# A minibinder against a PTS EIIA type-2 domain-containing protein

The surface that the binder covered on this PTS EIIA type-2 domain-containing protein had two main parts: a methionine-bearing loop and a helical face of leucines and alanines, edged with polar side chains. A strand carrying a histidine completed the site.

Target sequence: MIVSDLINEKNLIPNLVAKDRSLAYSSMLQVLLNNGFIKEDITTSCLEGLKAREAKMTTAMGGGFALPHATIPKLAKPCYLLARCPEGVECEAVDGKLVTLFFLILTPPDHSQEHLQTLATVAKFFNRRGIKSKILQAAGIPEILSIIRPS

Starting binder, 79 residues: HLPPAGKRSPKERREYNDYLIRLGEKILAKYAARQVAAGKARPGAPVDAAEIIKILREEFPGDPELQMEVAIAVLYLLS

Computed backbone of the complex, before any changes:
């Protein structure tokens, strides 16, 4: 599994504007709902799951990047979203920086090994030298998709 | 005894993930012990991510890739 397998134009937000973490997650979930990745009946539990997980420990471990994630009991299959937020969102990051890139991960309860592998794959990809800055400087969705595609 | 990255079979990858989970549990146990010793242990208190990073640097000095991999395991364990 590679990052480009997880993200297409339907789960990528090139210009997210949100004044706080909760609104950022709500906006991301609305895109997933609108594009058929999640159903309306679980959207509130997805938001509450993300908030409950984040309350345990921030997923913003530094470098302007965050990995909001949650296990969602009624979710049928894993879903993902990449959001770029050029103005940044306060996420209580370890390094005190605003977060400008989010990779959202929602996982069903029975996918524990896949969940860890996904977190590891995503974190390693975005930790590669120059990847975050290339995505932040990209003109829009086609260029972002080209950056995450294997060379 | 760590398999080379990128050459792992699906079985070796699962075994390495299990190893990382055990390391993450060890880090969380060290964190919990420090919070008790510091008088900061309270039910429902959020985990201090900066302290987790400090413990990772102490346990795996000079190995930033392993520090990151175990940090991911800690994030997973808190899912």
């Amino acid at each position: 599994m590679i990052v480009s397998d997880l993200i297409n134009e339907k789960n990528l937000i090139p210009n997210l504007v949100a004044k706080d973490r909760s609104l950022a997650y709500s906006s991301m979930l609305q895109v997933l709902l609108n594009n058929g990745f999640i159903k309306e009946d679980i959207t509130t539990s997805c938001l509450e799951g993300l908030k409950a997980r984040e309350a345990k420990m921030t997923t913003a471990m530094g470098g302007g990047f965050a990995l909001p994630h949650a296990t969602i009991p009624k979710l049928a299959k894993p879903c993902y979203l990449l959001a770029r937020c050029p103005e940044g969102v306060e996420c209580e990051a370890v390094d005190g920086k605003l977060v400008t890139l989010f990779f959202l991960i929602l996982t069903p309860p029975d996918h524990s090994q896949e969940h860890l592998q996904t977190l590891a794959t995503v974190a390693k990809f975005f930790n590669r030298r120059g990847i975050k800055s290339k995505i932040l400087q990209a003109a829009g969705i086609p260029e972002i998709l080209s950056i995450i595609r294997p060379s | 005894h760590l398999p080379p990255a990128g050459k792992r079979s699906p079985k070796e990858r699962r075994e390495y993930n299990d190893y990382l989970i055990r390391l993450g549990e060890k880090i969380l146990a060290k964190y919990a012990a420090r919070q008790v010793a510091a008088g900061k242990a309270r039910p429902g208190a959020p985990v201090d991510a900066a302290e987790i990073i400090k413990i990772l640097r102490e346990e795996f000095p000079g190995d930033p890739e392993l520090q990151m991999e175990v940090a991911i395991a800690v994030l997973y364990l808190l899912s």

Initially, the binder's third helix lay against the target helix around L116 and L119 and reached target H69, M57 and M61. Its second helix also met those methionines, while its first touched target Q113 and L116.

All structures and outcomes here came from computation, not measurement. At each step, a script made substitutions in the incumbent, the best design so far.

## Step 1: E69G+Y76M+L78D

Once E69G+Y76M+L78D was made, the binder was predicted to grip far more loosely than the starting design. E69 had formed a salt bridge with target K124, Y76 had lain against the target helix, and L78 against target R53, K56 and M57. The variant could not be placed reliably, and no single substitution could be blamed.

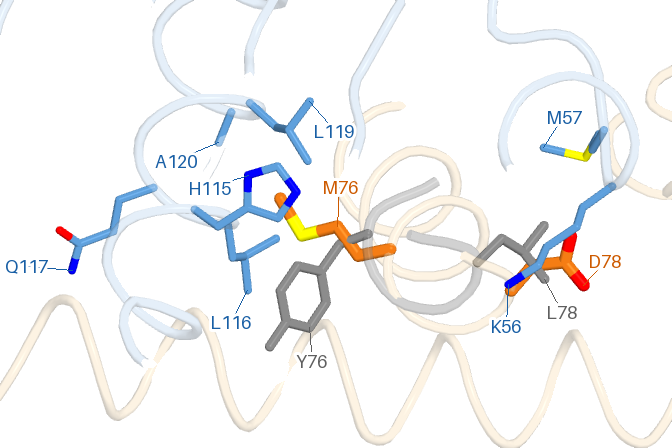
Y76M and L78D overlaid on the earlier pose near target M57 and L116, with old side chains gray, new ones orange and target residues blue. Throughout, dashed lines are the polar contacts of just the one model drawn; the discussion ignores those that don't recur across predictions.

## Step 2: P46D+M68L+L78D

Judged against the incumbent, the P46D+M68L+L78D variant's modelled hold was far looser. P46 had grazed target A55 and K56, and M68 had rested on target K124 and N127; now no dependable pose emerged. L78D, shared with step 1, may have put a charge against nonpolar target M57, but was never tested alone.

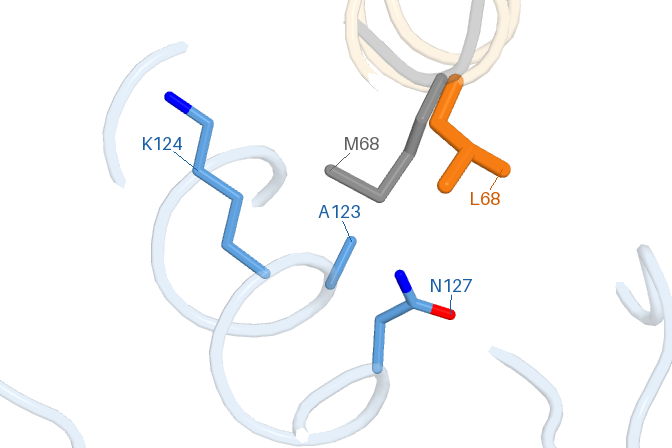
M68L overlaid on the earlier pose, beside target A123, K124 and N127.

## Step 3: S79Y

Scoring S79Y suggested far poorer predicted binding. The terminal serine had hydrogen-bonded to target H69 and H115, whereas the tyrosine variant's placement was uncertain. A large ring probably could not fit where the small hydroxyl group had.

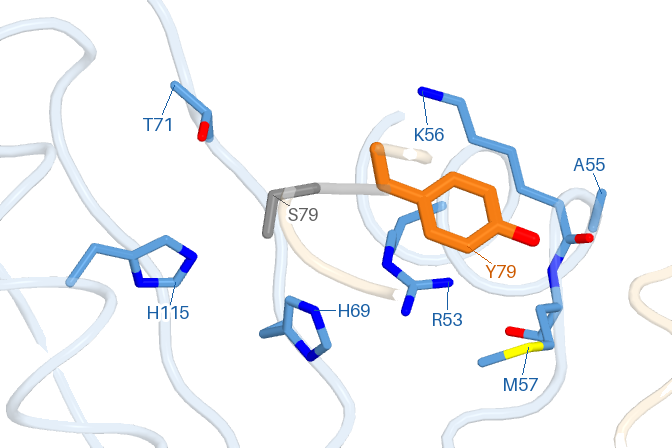
S79Y overlaid on the earlier pose, near target H69, T71 and H115.

## Step 4: V36A

After V36A, computed affinity was about level with the incumbent's. Neither side chain at this first-helix position made lasting contact with the target, and the starting design stayed.

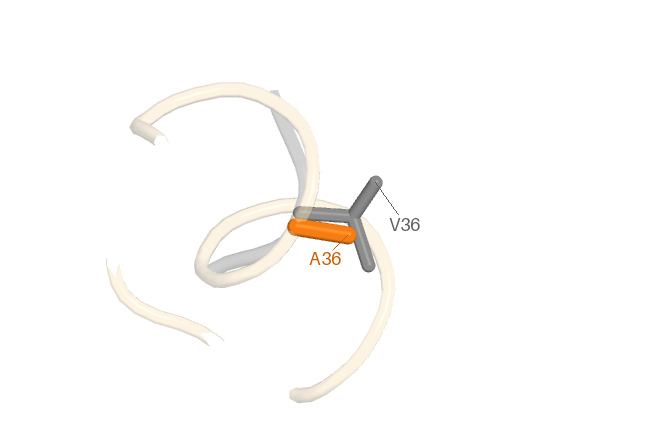
V36A, with no target residue near enough to draw.

## Step 5: A50R

With A50R made, the binder was expected to grip far more tightly. Alanine on the second helix had only brushed target V94, while arginine settled against it. Arginine's long hydrocarbon stem plausibly covered a nonpolar loop residue that a methyl group could hardly reach. This variant became the incumbent.

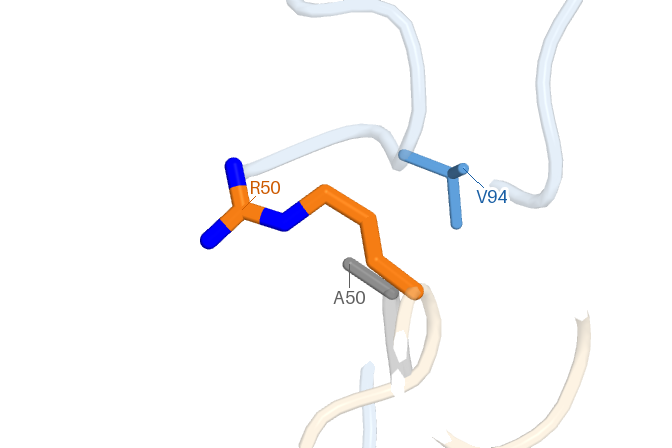
A50R beside target V94.

## Step 6: A49F+R50K+L78I

The A49F+R50K+L78I variant's predicted hold was far looser than the incumbent's. A49 had nestled against target M57 and M61, R50 against target V94, and L78 against target R53 and M57. Crowding at the methionines was possible, but without a trustworthy pose the cause remained open.

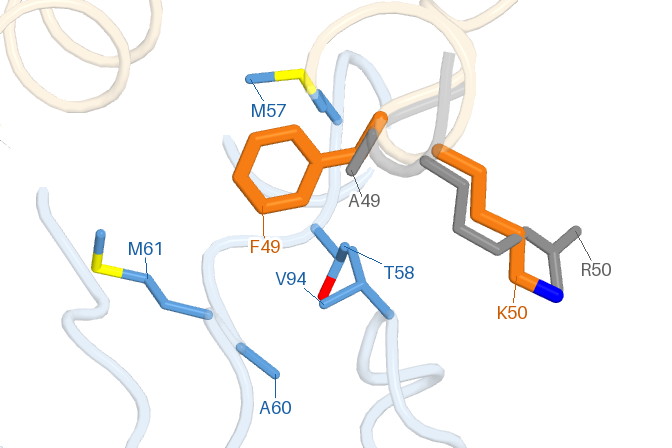
A49F and R50K near target M57, M61 and V94.

## Step 7: R14K

Modelling R14K suggested essentially unchanged binding. Both positively charged side chains merely skimmed target Q113 from the first helix, and the incumbent stood.

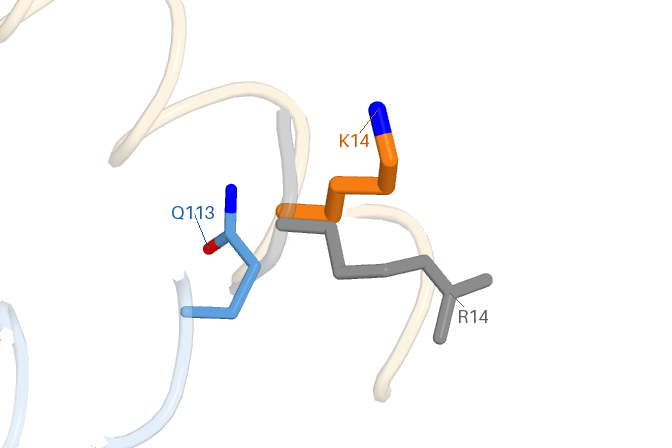
R14K beside target Q113.

## Step 8: N17L

After N17L, the binder showed a loss in predicted affinity. Leucine on the first helix preserved the contact with target L116 but could not make asparagine's hydrogen bond to target Q113. Losing that bond without gaining another contact probably explained the decline.

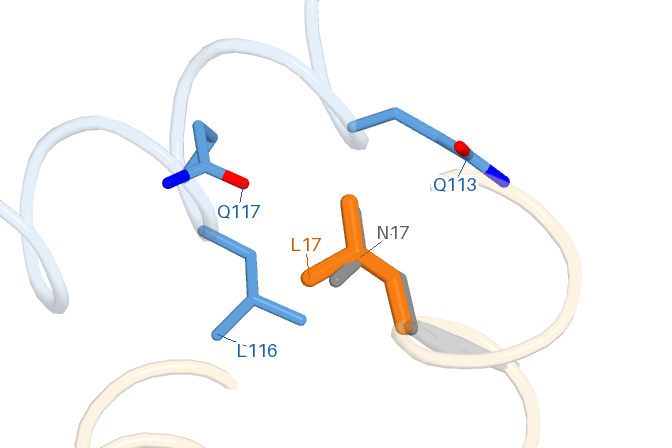
N17L with target Q113, L116 and Q117.

## Step 9: L78W

Once L78W was made, the modelled grip became far looser. Leucine had touched target R53 and M57, with a backbone hydrogen bond to R53. Tryptophan touched both and target K56, and binder V74 reached M57, but the bond disappeared. The bulky double ring may have displaced the end of the third helix.

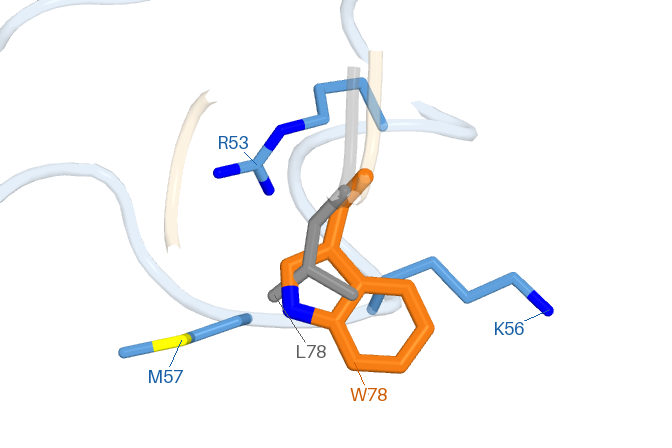
L78W with target R53, K56 and M57.

## Step 10: D18L+I21V+I52V

Against the incumbent, the D18L+I21V+I52V variant's computed hold was neither firmer nor looser. Binder position 18 lost its hydrogen bond to target Q113, and the shorter V21 drew back from target L116. Position 52 still grazed target M57, which binder V74 now contacted. Those first-helix contacts seemed dispensable in this combination, which was not kept.

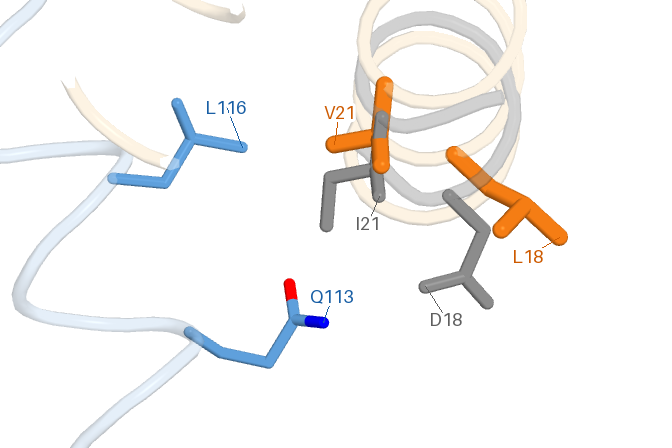
I21V and D18L near target Q113 and L116.

## Step 11: M68L

The prediction for M68L suggested unchanged binding. Leucine lay against target K124 and N127 as methionine had, so either nonpolar side chain apparently served this third-helix position. The incumbent remained.

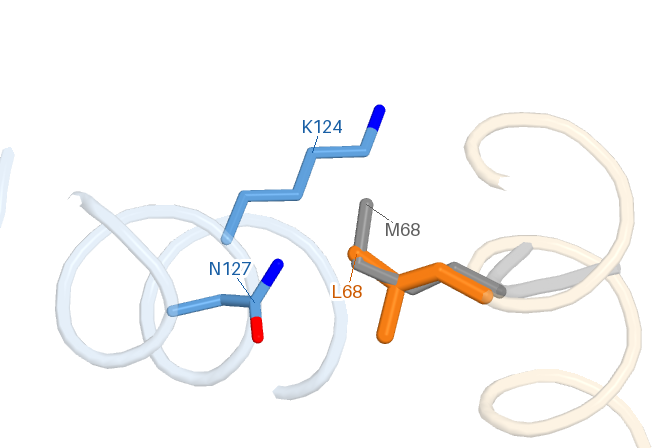
M68L beside target K124 and N127.

## Step 12: R14K+M68L+L75M

After R14K+M68L+L75M, the binder showed a gain in predicted affinity. K14 and L68 preserved their predecessors' contacts. On the third helix, L75 had touched target M57 and M61; M75 instead reached target T59, L67 and H69, keeping the backbone hydrogen bond to H69 but losing one to target R53.

Because the other two substitutions had each been neutral alone, L75M was the likeliest contributor, perhaps because its unbranched chain could extend toward the strand. All three were carried forward.

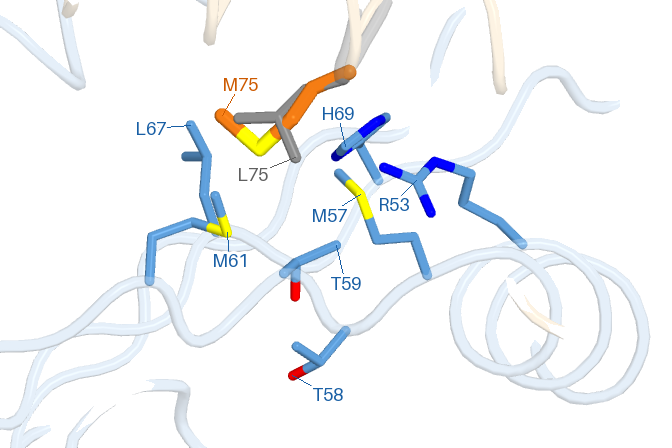
L75M among target M57, T59, M61, L67 and H69.

## Step 13: I52L+I72L+Y76H

With I52L+I72L+Y76H made, the binder was predicted to grip more loosely. L52 closed onto target M57, and L72 retained isoleucine's partners. H76 hydrogen-bonded to target H115 but gave up tyrosine's contacts with target S112 and L119. Binder L68 also left target K124 and N127, and binder S79 lost its bond to H115. Thinner coverage of the target helix may have outweighed gains elsewhere.

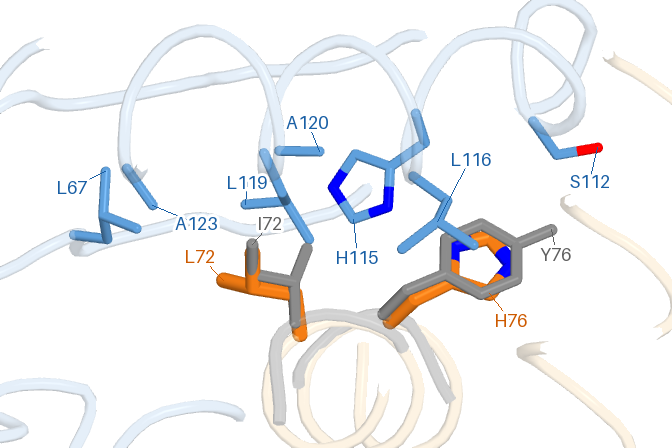
Y76H and I72L near target H115, L116, L119 and A120.

## Step 14: I53M+I72N+S79V

Compared with the incumbent's, the I53M+I72N+S79V variant's modelled hold was far looser. M53 still met target M61 and V94. N72 lost target A123 and set a polar amide against target L119 and A120, while V79 forfeited serine's hydrogen bonds to both target histidines. The salt bridge to target K124 shifted from binder E69 to E65. Mismatched polarity at 72 or 79 was a plausible cause.

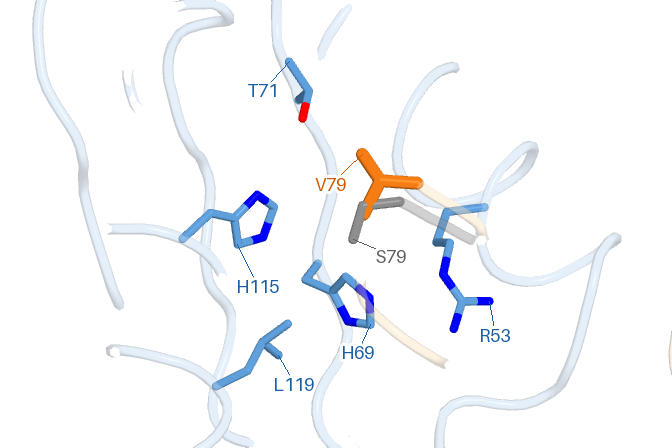
S79V near target H69, T71 and H115.

## Step 15: A71Y+I72V+L78F

Scoring A71Y+I72V+L78F pointed to better predicted binding. A71 had made no lasting contact, whereas tyrosine spanned target M57 and M61. V72 kept target L119 and A120 but released A123, and F78 lay across target R53, K56 and M57.

Binder V74 and M75 also gained contacts with the target methionines, while binder A49 and I53 left M61 and binder S79 lost its bond to target H69. Aromatic rings pair well with methionine, which may explain the gain, although no substitution was isolated. The trio entered the incumbent.

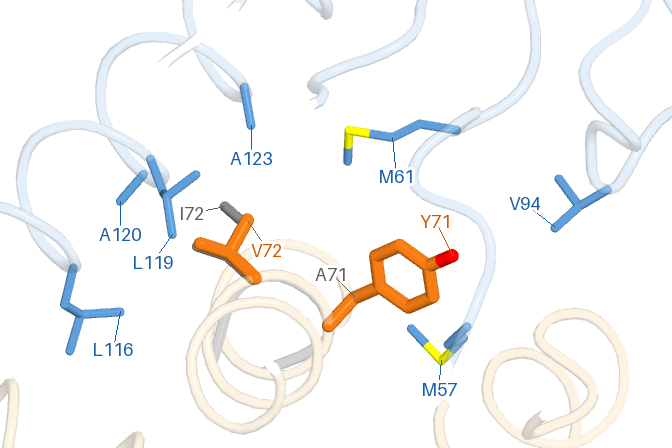
I72V and A71Y near target M57, M61, L119 and A120.

## Step 16: E69N

After E69N, expected affinity roughly matched the incumbent's. A hydrogen bond replaced the salt bridge and packing with target K124, suggesting that a neutral polar partner sufficed. The incumbent kept E69.

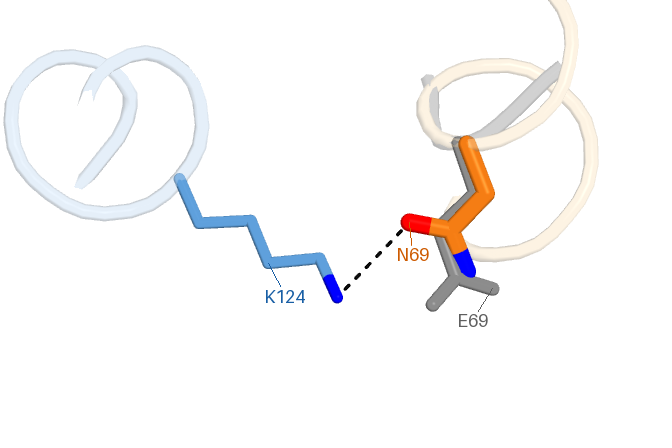
E69N beside target K124.

## Step 17: I53T+E65V+Y76F

Once I53T+E65V+Y76F was made, the binder was predicted to grip about as tightly. T53 retreated from target V94, V65 lost a faint contact with target K124, and binder I52 settled onto target M57. F76 retained tyrosine's contacts with target S112, H115, L116 and L119, implying that the ring mattered more than the hydroxyl. The incumbent stayed.

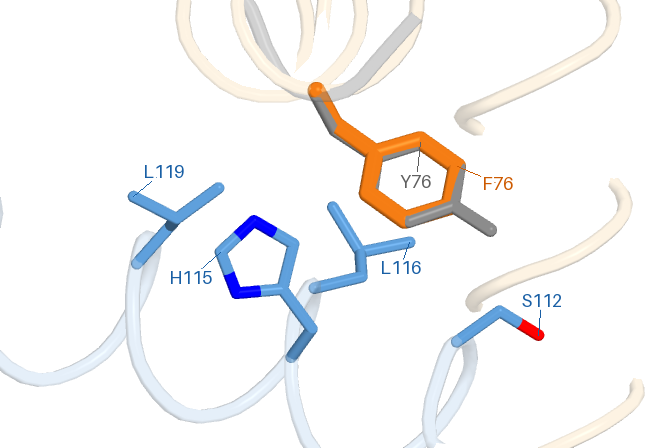
Y76F with target S112, H115, L116 and L119.

## Step 18: N17L

Judged against this incumbent, the N17L variant's computed hold was about equal. Binder positions 17 and 18 both lost hydrogen bonds to target Q113, but leucine now lay against Q113 and Q117 as well as L116, and binder E65 formed a salt bridge with target K124. These gains, absent in step 8, may have compensated. N17 was retained.

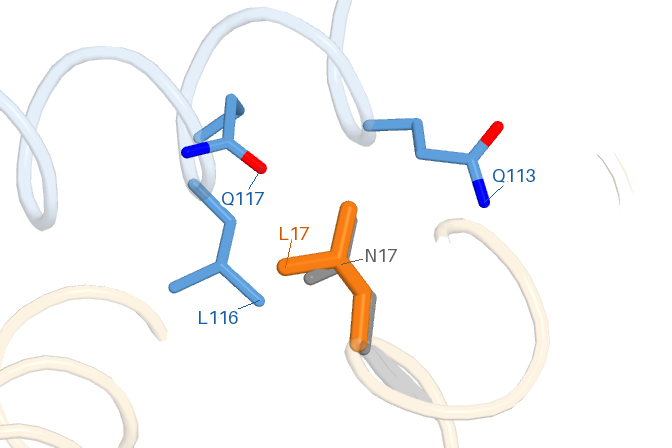
N17L near target Q113, L116 and Q117.

## Step 19: M75Q

Modelling M75Q suggested unchanged binding. Glutamine preserved methionine's contacts with target M61 and H69 and added hydrogen bonds to target R53 and the backbone of T58. Binder I52 replaced A49 against target M57. The new bonds perhaps only repaid the cost of removing the amide from water, and M75 stayed.

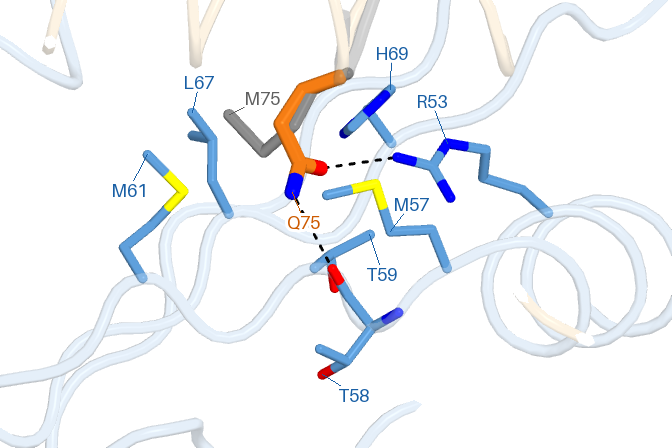
M75Q among target R53, T58, M61 and H69.

## The final design and what the target favored

The best design came from step 15. It carried R14K+A50R+M68L+A71Y+I72V+L75M+L78F and was predicted to bind far better than the start, with a confidently modelled interface.

Final sequence: HLPPAGKRSPKERKEYNDYLIRLGEKILAKYAARQVAAGKARPGAPVDAREIIKILREEFPGDPELQLEVYVAVMYLFS

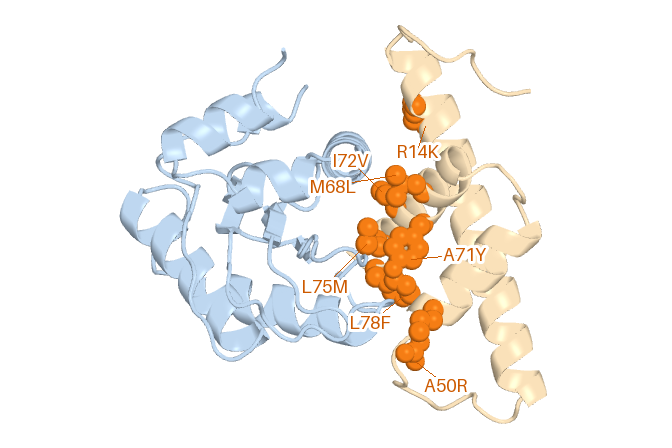
The final complex, with the target pale blue, the binder pale orange and side chains differing from the start as orange spheres.

The predictions favored a third helix that covered both parts of the site. Toward the target's methionine loop, aromatic Y71 and F78 did well in combination with V72, while flexible methionine or glutamine at 75 reached target H69. Toward the target helix, the better designs had an aliphatic residue at 72 and tyrosine or phenylalanine at 76. Beside target K124, methionine or leucine served at 68, and glutamate or asparagine at 69. On the second helix, arginine at 50, against target V94, gave the clearest gain from one substitution.

The predictions argued against tryptophan at 78 and against replacing the small, polar S79 with tyrosine. Aspartate at 78, asparagine at 72, histidine at 76 and valine at 79 were also suspect, though tested only in combinations. Asparagine was the safer choice at 17, where leucine at best broke even.